# A nanobody against a Flavobacteriaceae four-helix bundle

The starting design was a nanobody (VHH) seated over a loop and its flanking helices in a four-helix bundle protein from Flavobacteriaceae.

Target: MDYKKLDAWKHGFELVSLIYDETKSYPSEEIYGLVSQMRRSAVSIVSNIAEGSSRNSFKDYYRFIEIAYGSTVELETQVLISIRLGYLKSDSILEEITQLKKLLNGLKRYLKTKF

Starting nanobody: QVQLVESGGGLVQAGGSLRLSCGASGTTLSLYLTGWYRQASGKQRELVASILINGDTYYADSVKGRFTISRDNAKNTVYLQMNSLKPEDTAVYYCKASIVEGGRLYPYWGQGTQVTVSS

A model of the two together, with the target as the first chain:
């Protein structure tokens, strides 16, 4: 199973770069707060997609995609907090997160048909 | 009901200046992430400048040093001062204001104002 061909993985991979770039300009007091947490959440999304794809069962794969979706919602919350605190120059990351949620939901539905 | 109205567009010669205004009703813009976007014919809409909720400003590289975004809280208005205009600045300019309330993002767009820079 080649996870690098999945649209969800590709979008998540690009989102990691966007999060790292955007968090560079956060206040220094956030280095061990929002910056660290957001970068970890972003990396967790793509890591769980990749790990799920390596599993021997579609049920295990599905569970890792559920974890990836949970990390996506965590990151969404952290982005909303960042906008409210005035750290982000635009809300465009939320459009990327919304697209990723759609792709992960589509993948979850597909995998559920395989149990 | 939140409404954003842009004004101040028009035709100007290269090297000239324009000031765009984005007036808001039904809300208080100082609570918003507010930005100016532009869309040239046949191109994707791009962020030009924004004023963050904390008051910090951001500019796209193509306009740094020439454009200035500002907010007048008493008039509930955000401005874009555009100096040293170039033909490549020709576009429809849109005001966007976004707020997070109740854990949700609410974006609002103005209708746009045309800026045309002749060579």

Numbering runs sequentially along each chain and follows no antibody scheme. All structures and binding outcomes are predictions drawn from modeled interfaces, not measurements.

The nanobody's CDR1 and CDR2 covered the target loop, where CDR2 hydrogen-bonded to the backbone of Gly86 and Lys89. CDR3 held target Asp91 through a salt bridge and a hydrogen bond, and laid aliphatic side chains against the helical residues Leu80, Ile83 and Leu94. Each design was made from the best one so far, called the template.

## 1. Y58F and S98N

Nanobody Tyr58 rested on target Lys89, and Ser98 hydrogen-bonded to target Asp91. The pair of mutations was predicted to be highly damaging. No reliable pose emerged, perhaps because asparagine was too long to reproduce serine's bond, though losing the tyrosine hydroxyl may also have mattered.

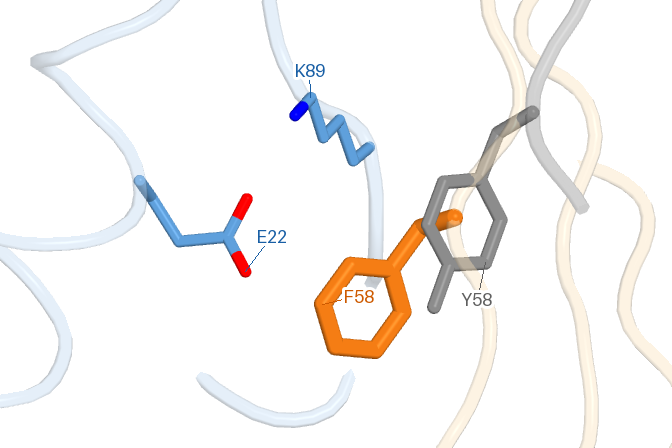
Y58F near target Glu22 and Lys89, with the old side chain gray, the new one orange and target residues blue. The close-ups each come from a single predicted structure, whose polar contacts are dashed; the description keeps to bonds found in a majority of the models.

## 2. Y58E and L105Y

Tyr58 lay against target Lys89, and Leu105 against target Asp91 and Leu94. By the model, this design was far less likely to bind, and its placement was uncertain. Glutamate could attract lysine but lacks a broad packing face, while tyrosine may have crowded the helix.

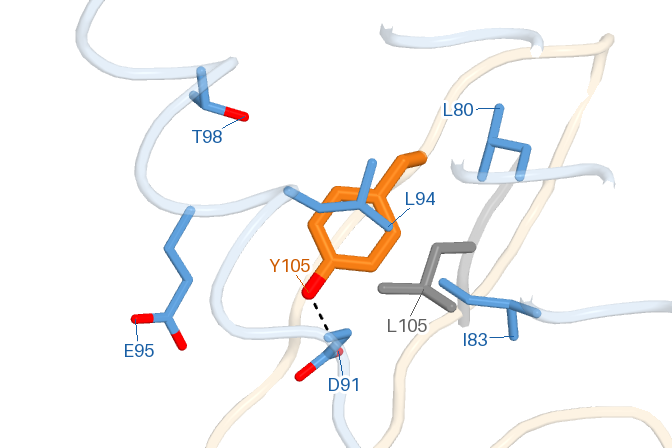
L105Y among target residues including Ile83, Asp91 and Leu94.

## 3. L33D and G103I

Leu33 contacted target Lys89 and Ser90, whereas Gly103 only grazed target Leu80. The calculation strongly disfavored the mutations and gave no dependable complex. Aspartate probably put an unwelcome negative charge in a packing site near target Asp91.

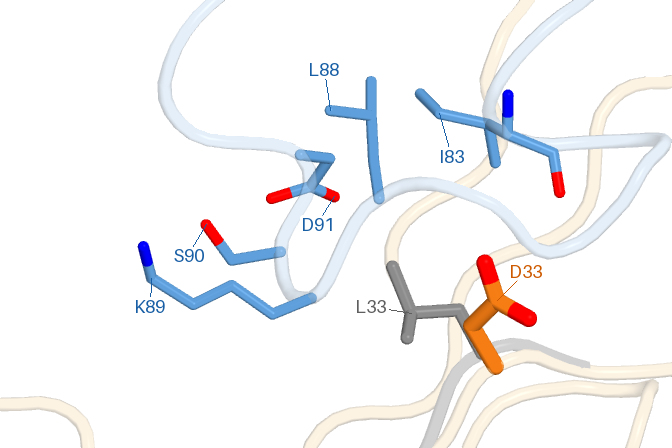
L33D overlaid on the template's pose, beside target Lys89, Ser90 and Asp91.

## 4. Y58T and K96R

Tyr58 covered target Lys89, and Lys96 formed the salt bridge with target Asp91. These mutations were expected to hurt badly. With no trustworthy pose, the cause remained open: threonine offers less surface, and arginine keeps the charge but alters its geometry.

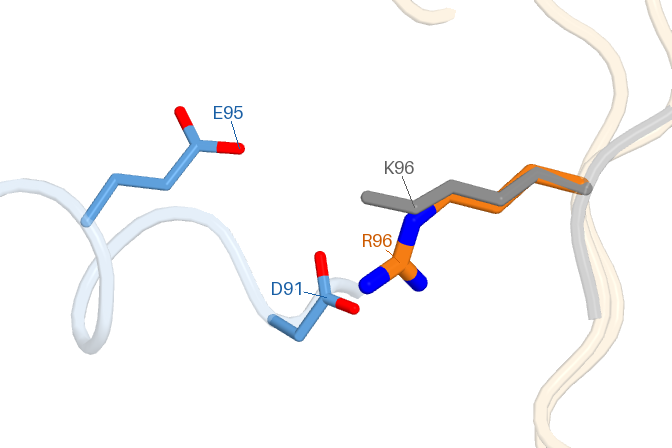
K96R overlaid on the template's pose, near target Asp91 and Glu95.

## 5. Y32S and Y58W

Tyr32 had no consistent target contact, while Tyr58 leaned on target Lys89. The mutations were predicted to boost binding, and this design became the template.

Trp58 kept the lysine contact, and Ser32 remained without a steady partner. Nanobody Ser50 gained packing against target Lys89, as did Leu105 against target Ile83. The broader indole may have covered the lysine's aliphatic stem better, although its effect was not separated from that of Y32S.

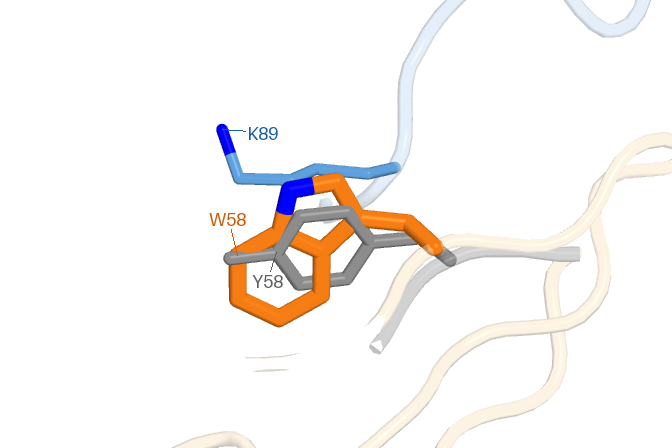
Y58W beside target Lys89.

## 6. L33G and N54Y

Leu33 now touched target Ile83, Lys89 and Ser90, while Asn54 lay against target Gly86 and bonded to its backbone. Predicted binding diminished sharply, and no clear pose was found. Glycine probably left a cavity, and tyrosine may have been too bulky for the loop.

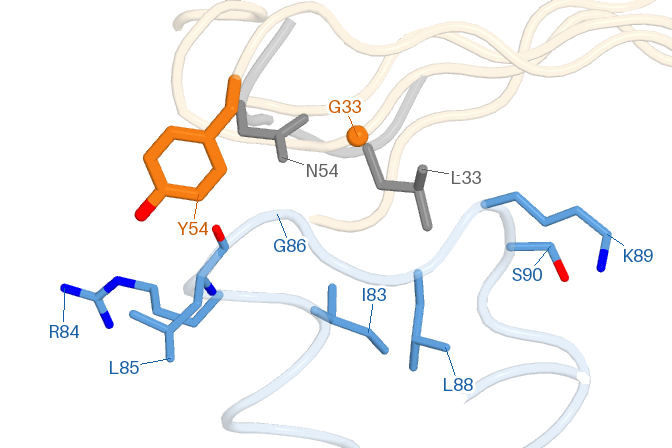
N54Y and L33G overlaid on the template's pose, near target Ile83, Gly86, Lys89 and Ser90.

## 7. L52A and P107A

Leu52 spanned target Gly86 through Lys89, and Pro107 brushed target Asp91. The calculation favored this design, and both alanines were carried forward.

Ala52 touched only target Gly86, while Ala107 stayed peripheral. Ser98 gained packing against target Asp91, but Ser50 lost its packing on target Lys89 and Asn54 its bond to target Gly86. These contacts do not readily explain the improvement; the nanobody's loops may have settled with less strain.

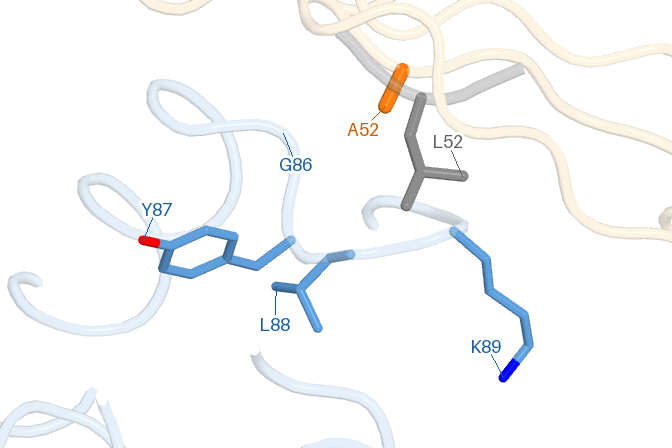
L52A beside target Gly86, Tyr87, Leu88 and Lys89.

## 8. S50G and N54L

Ser50 hydrogen-bonded to the backbone of target Lys89, and Asn54 rested on target Gly86. The pair was predicted to be severely damaging.

Gly50 scarcely reached the lysine, while Leu54 spread across target Leu85, Gly86 and Tyr87, and several other contacts shifted. The extra nonpolar contact apparently could not replace a well-placed hydrogen bond.

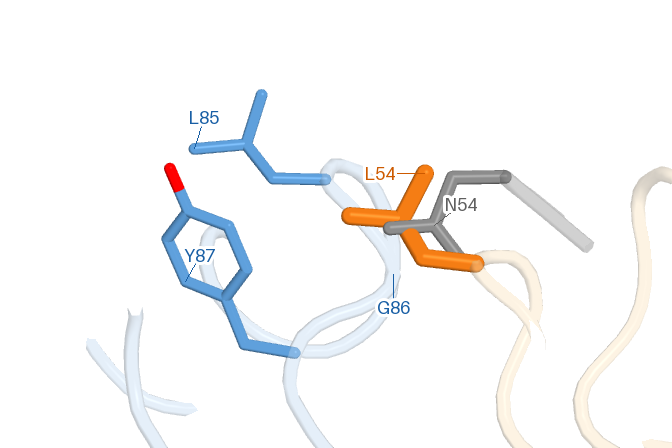
N54L beside target Leu85, Gly86 and Tyr87.

## 9. L33N and S50W

Leu33 met target Ile83, Lys89 and Ser90, and nanobody Ser50 bonded to that lysine's backbone. The model rated binding much less likely and could not place the nanobody reliably. Asparagine probably weakened the nonpolar packing, while tryptophan put a large ring where a small hydroxyl had fitted.

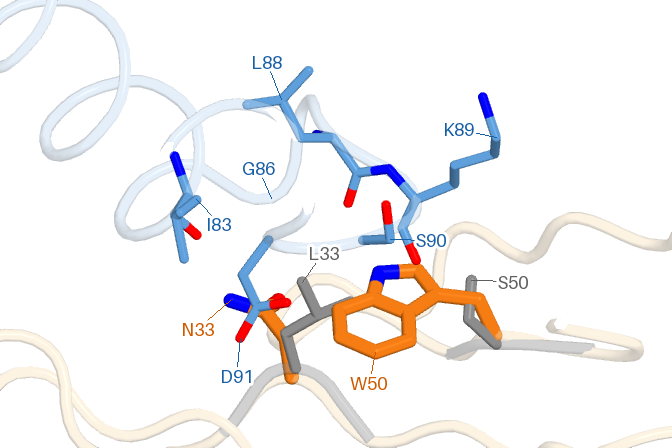
L33N and S50W overlaid on the template's pose, near target Ile83, Lys89 and Ser90.

## 10. N54D and S98A

Asn54 contacted target Gly86, while Ser98 both touched and hydrogen-bonded to target Asp91. The mutations were expected to hurt greatly, and the pose was unresolved. Alanine cannot supply serine's side-chain bond, and aspartate may have been repelled by the target loop's carbonyl oxygens.

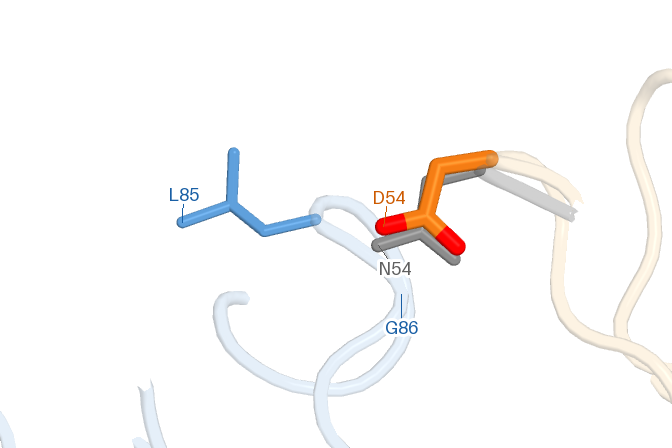
N54D overlaid on the template's pose, beside target Leu85 and Gly86.

## 11. L33H and V100Y

Leu33 sat against target Ile83, Lys89 and Ser90, and Val100 against target Leu80 and Ile83. This design was heavily disfavored by the calculation, with no convincing pose. Two polar aromatic rings may have fitted poorly where aliphatic groups had flanked the target's isoleucine.

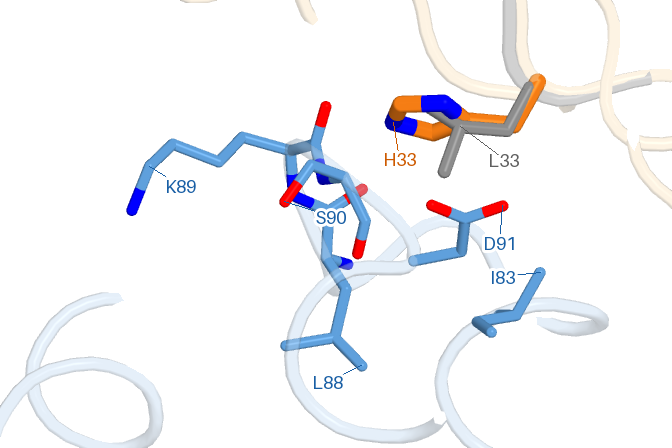
L33H overlaid on the template's pose, near target Ile83, Lys89 and Ser90.

## 12. I53T and D56N

Ile53 leaned on target Arg84, and Asp56 skimmed target Gly86. The mutations were predicted to be advantageous, making this design the template.

Thr53 hydrogen-bonded to the backbone of target Arg84 and Gly86, while Asn56 remained marginal. Threonine keeps isoleucine's branching but adds a hydroxyl, which plausibly suited the exposed backbone. Removing the charge at nanobody position 56 may also have contributed.

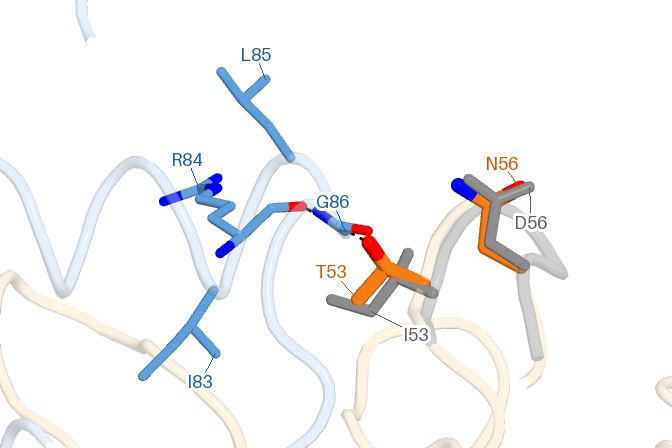
I53T and D56N beside target Ile83, Arg84, Leu85 and Gly86.

## 13. L33Y and S50R

Nanobody Leu33 and Ser50 converged on target Lys89, one by packing and the other by a backbone hydrogen bond. The mutations were predicted to diminish binding greatly, and no credible complex formed. Both larger side chains probably crowded the loop, with arginine also bringing positive charge near the lysine.

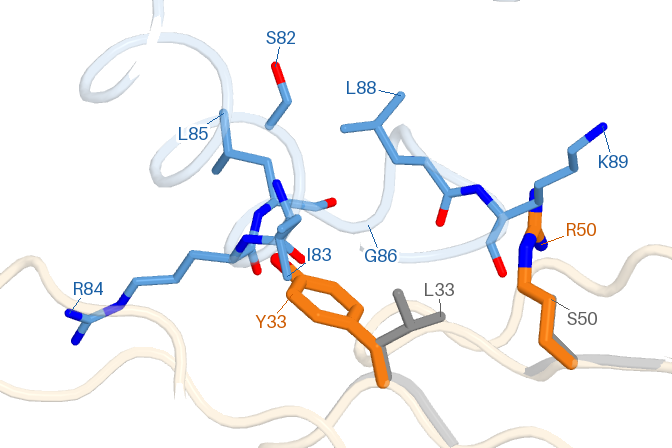
L33Y and S50R overlaid on the template's pose, near target Ile83, Gly86, Leu88 and Lys89.

## 14. L33A and R104Y

Leu33 bridged target Ile83, Lys89 and Ser90, whereas Arg104 had no lasting target contact. By the model, the design was far less likely to bind and lacked a reliable pose. Alanine was probably too short to fill leucine's space, though an indirect effect of R104Y could not be excluded.

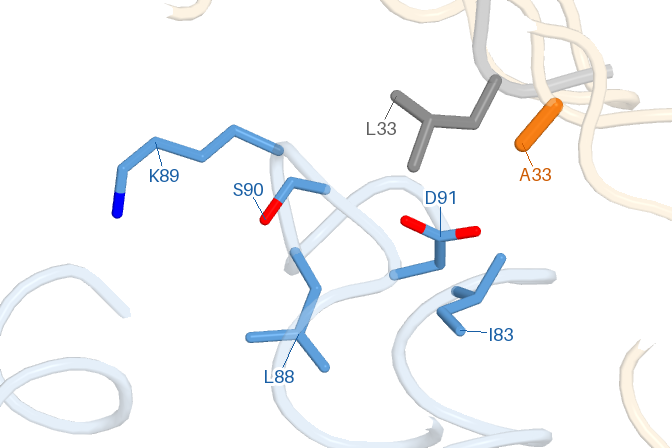
L33A near target Ile83, Lys89 and Ser90.

## 15. N54K and L105I

In this template, Asn54 bonded to the backbone of target Leu85 and touched target Gly86. Leu105 covered target Ile83, Asp91 and Leu94. The pair was expected to hurt and was not kept.

Lys54 rested on target Leu85 without the hydrogen bond, and Ile105 exchanged target Ile83 for Leu80. The bond to target Gly86 passed from nanobody Thr53 to Asn56. The disturbed bonding, the altered helix packing or both could have been responsible.

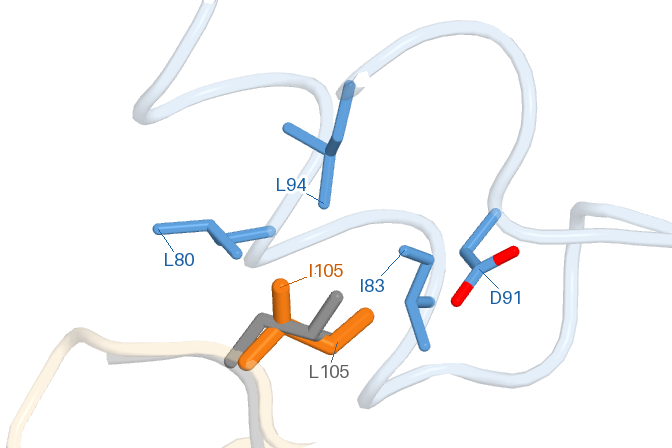
L105I among target Leu80, Ile83, Asp91 and Leu94.

## 16. N54F and S98D

Asn54 engaged target Leu85 and Gly86, and Ser98 bonded to target Asp91. The calculation strongly disfavored this design and left its placement uncertain. The two aspartates probably repelled each other, and phenylalanine had no side-chain donor for the target backbone.

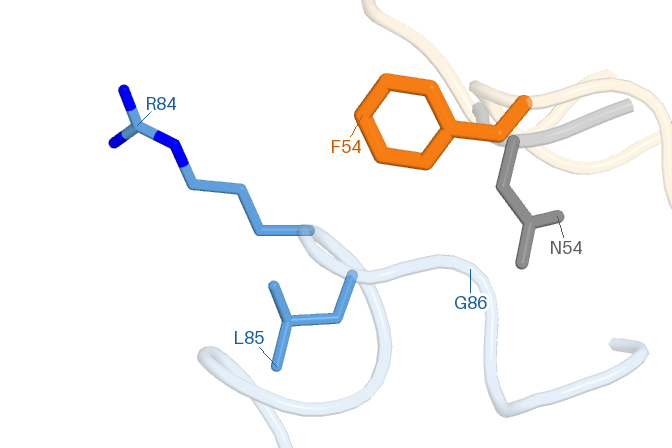
N54F overlaid on the template's pose, beside target Arg84, Leu85 and Gly86.

## 17. V100M and L105G

Val100 contacted target Leu80 and Ile83, while Leu105 contacted target Ile83, Asp91 and Leu94. The mutations were predicted to be very damaging and yielded no dependable pose. Glycine likely uncovered the nonpolar patch, and the longer methionine apparently could not compensate.

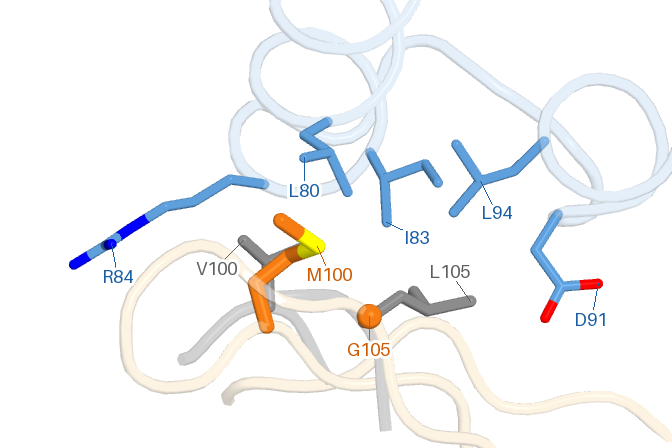
V100M and L105G overlaid on the template's pose, near target Leu80, Ile83, Asp91 and Leu94.

## What the target wants from a binder

Design 12 was the best overall and, by the model, far more likely to bind than the start. It carried Y32S, L52A, I53T, D56N, Y58W and P107A.

Final nanobody: QVQLVESGGGLVQAGGSLRLSCGASGTTLSLSLTGWYRQASGKQRELVASIATNGNTWYADSVKGRFTISRDNAKNTVYLQMNSLKPEDTAVYYCKASIVEGGRLYAYWGQGTQVTVSS

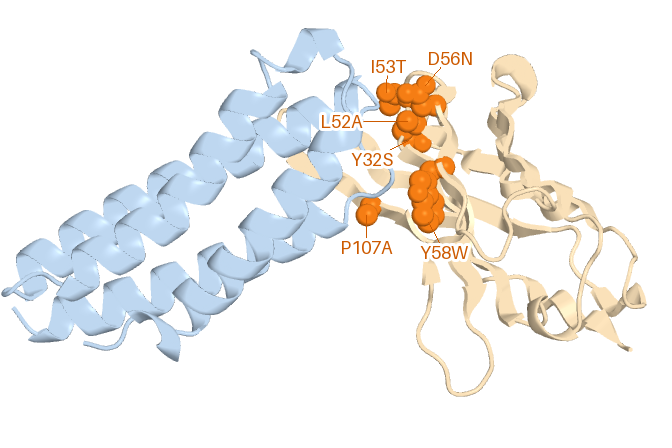
The final complex, with the target pale blue, the nanobody pale orange and side chains that differ from the start as orange spheres.

Because mutations came in pairs, preferences at single positions remain inferences. Around target Lys89, the predictions favored packing from nanobody Leu33, framework Leu47 and a broad aromatic at position 58, with Ser50 bonding to the backbone. Along target Arg84 to Gly86, they favored compact residues: nanobody Ala52 for packing, and Thr53 and Asn54 for backbone hydrogen bonds. Target Asp91 was best served by nanobody Lys96 and Ser98, and the nonpolar helical patch by the aliphatic Val100 and Leu105.

The predictions disfavored every design that replaced nanobody Leu33, Ser50, Asn54, Lys96, Ser98, Val100 or Leu105. They argue against cavities or bulky rings at these positions, against trading hydrogen bonds for nonpolar surface, and against placing negative charge beside target Asp91.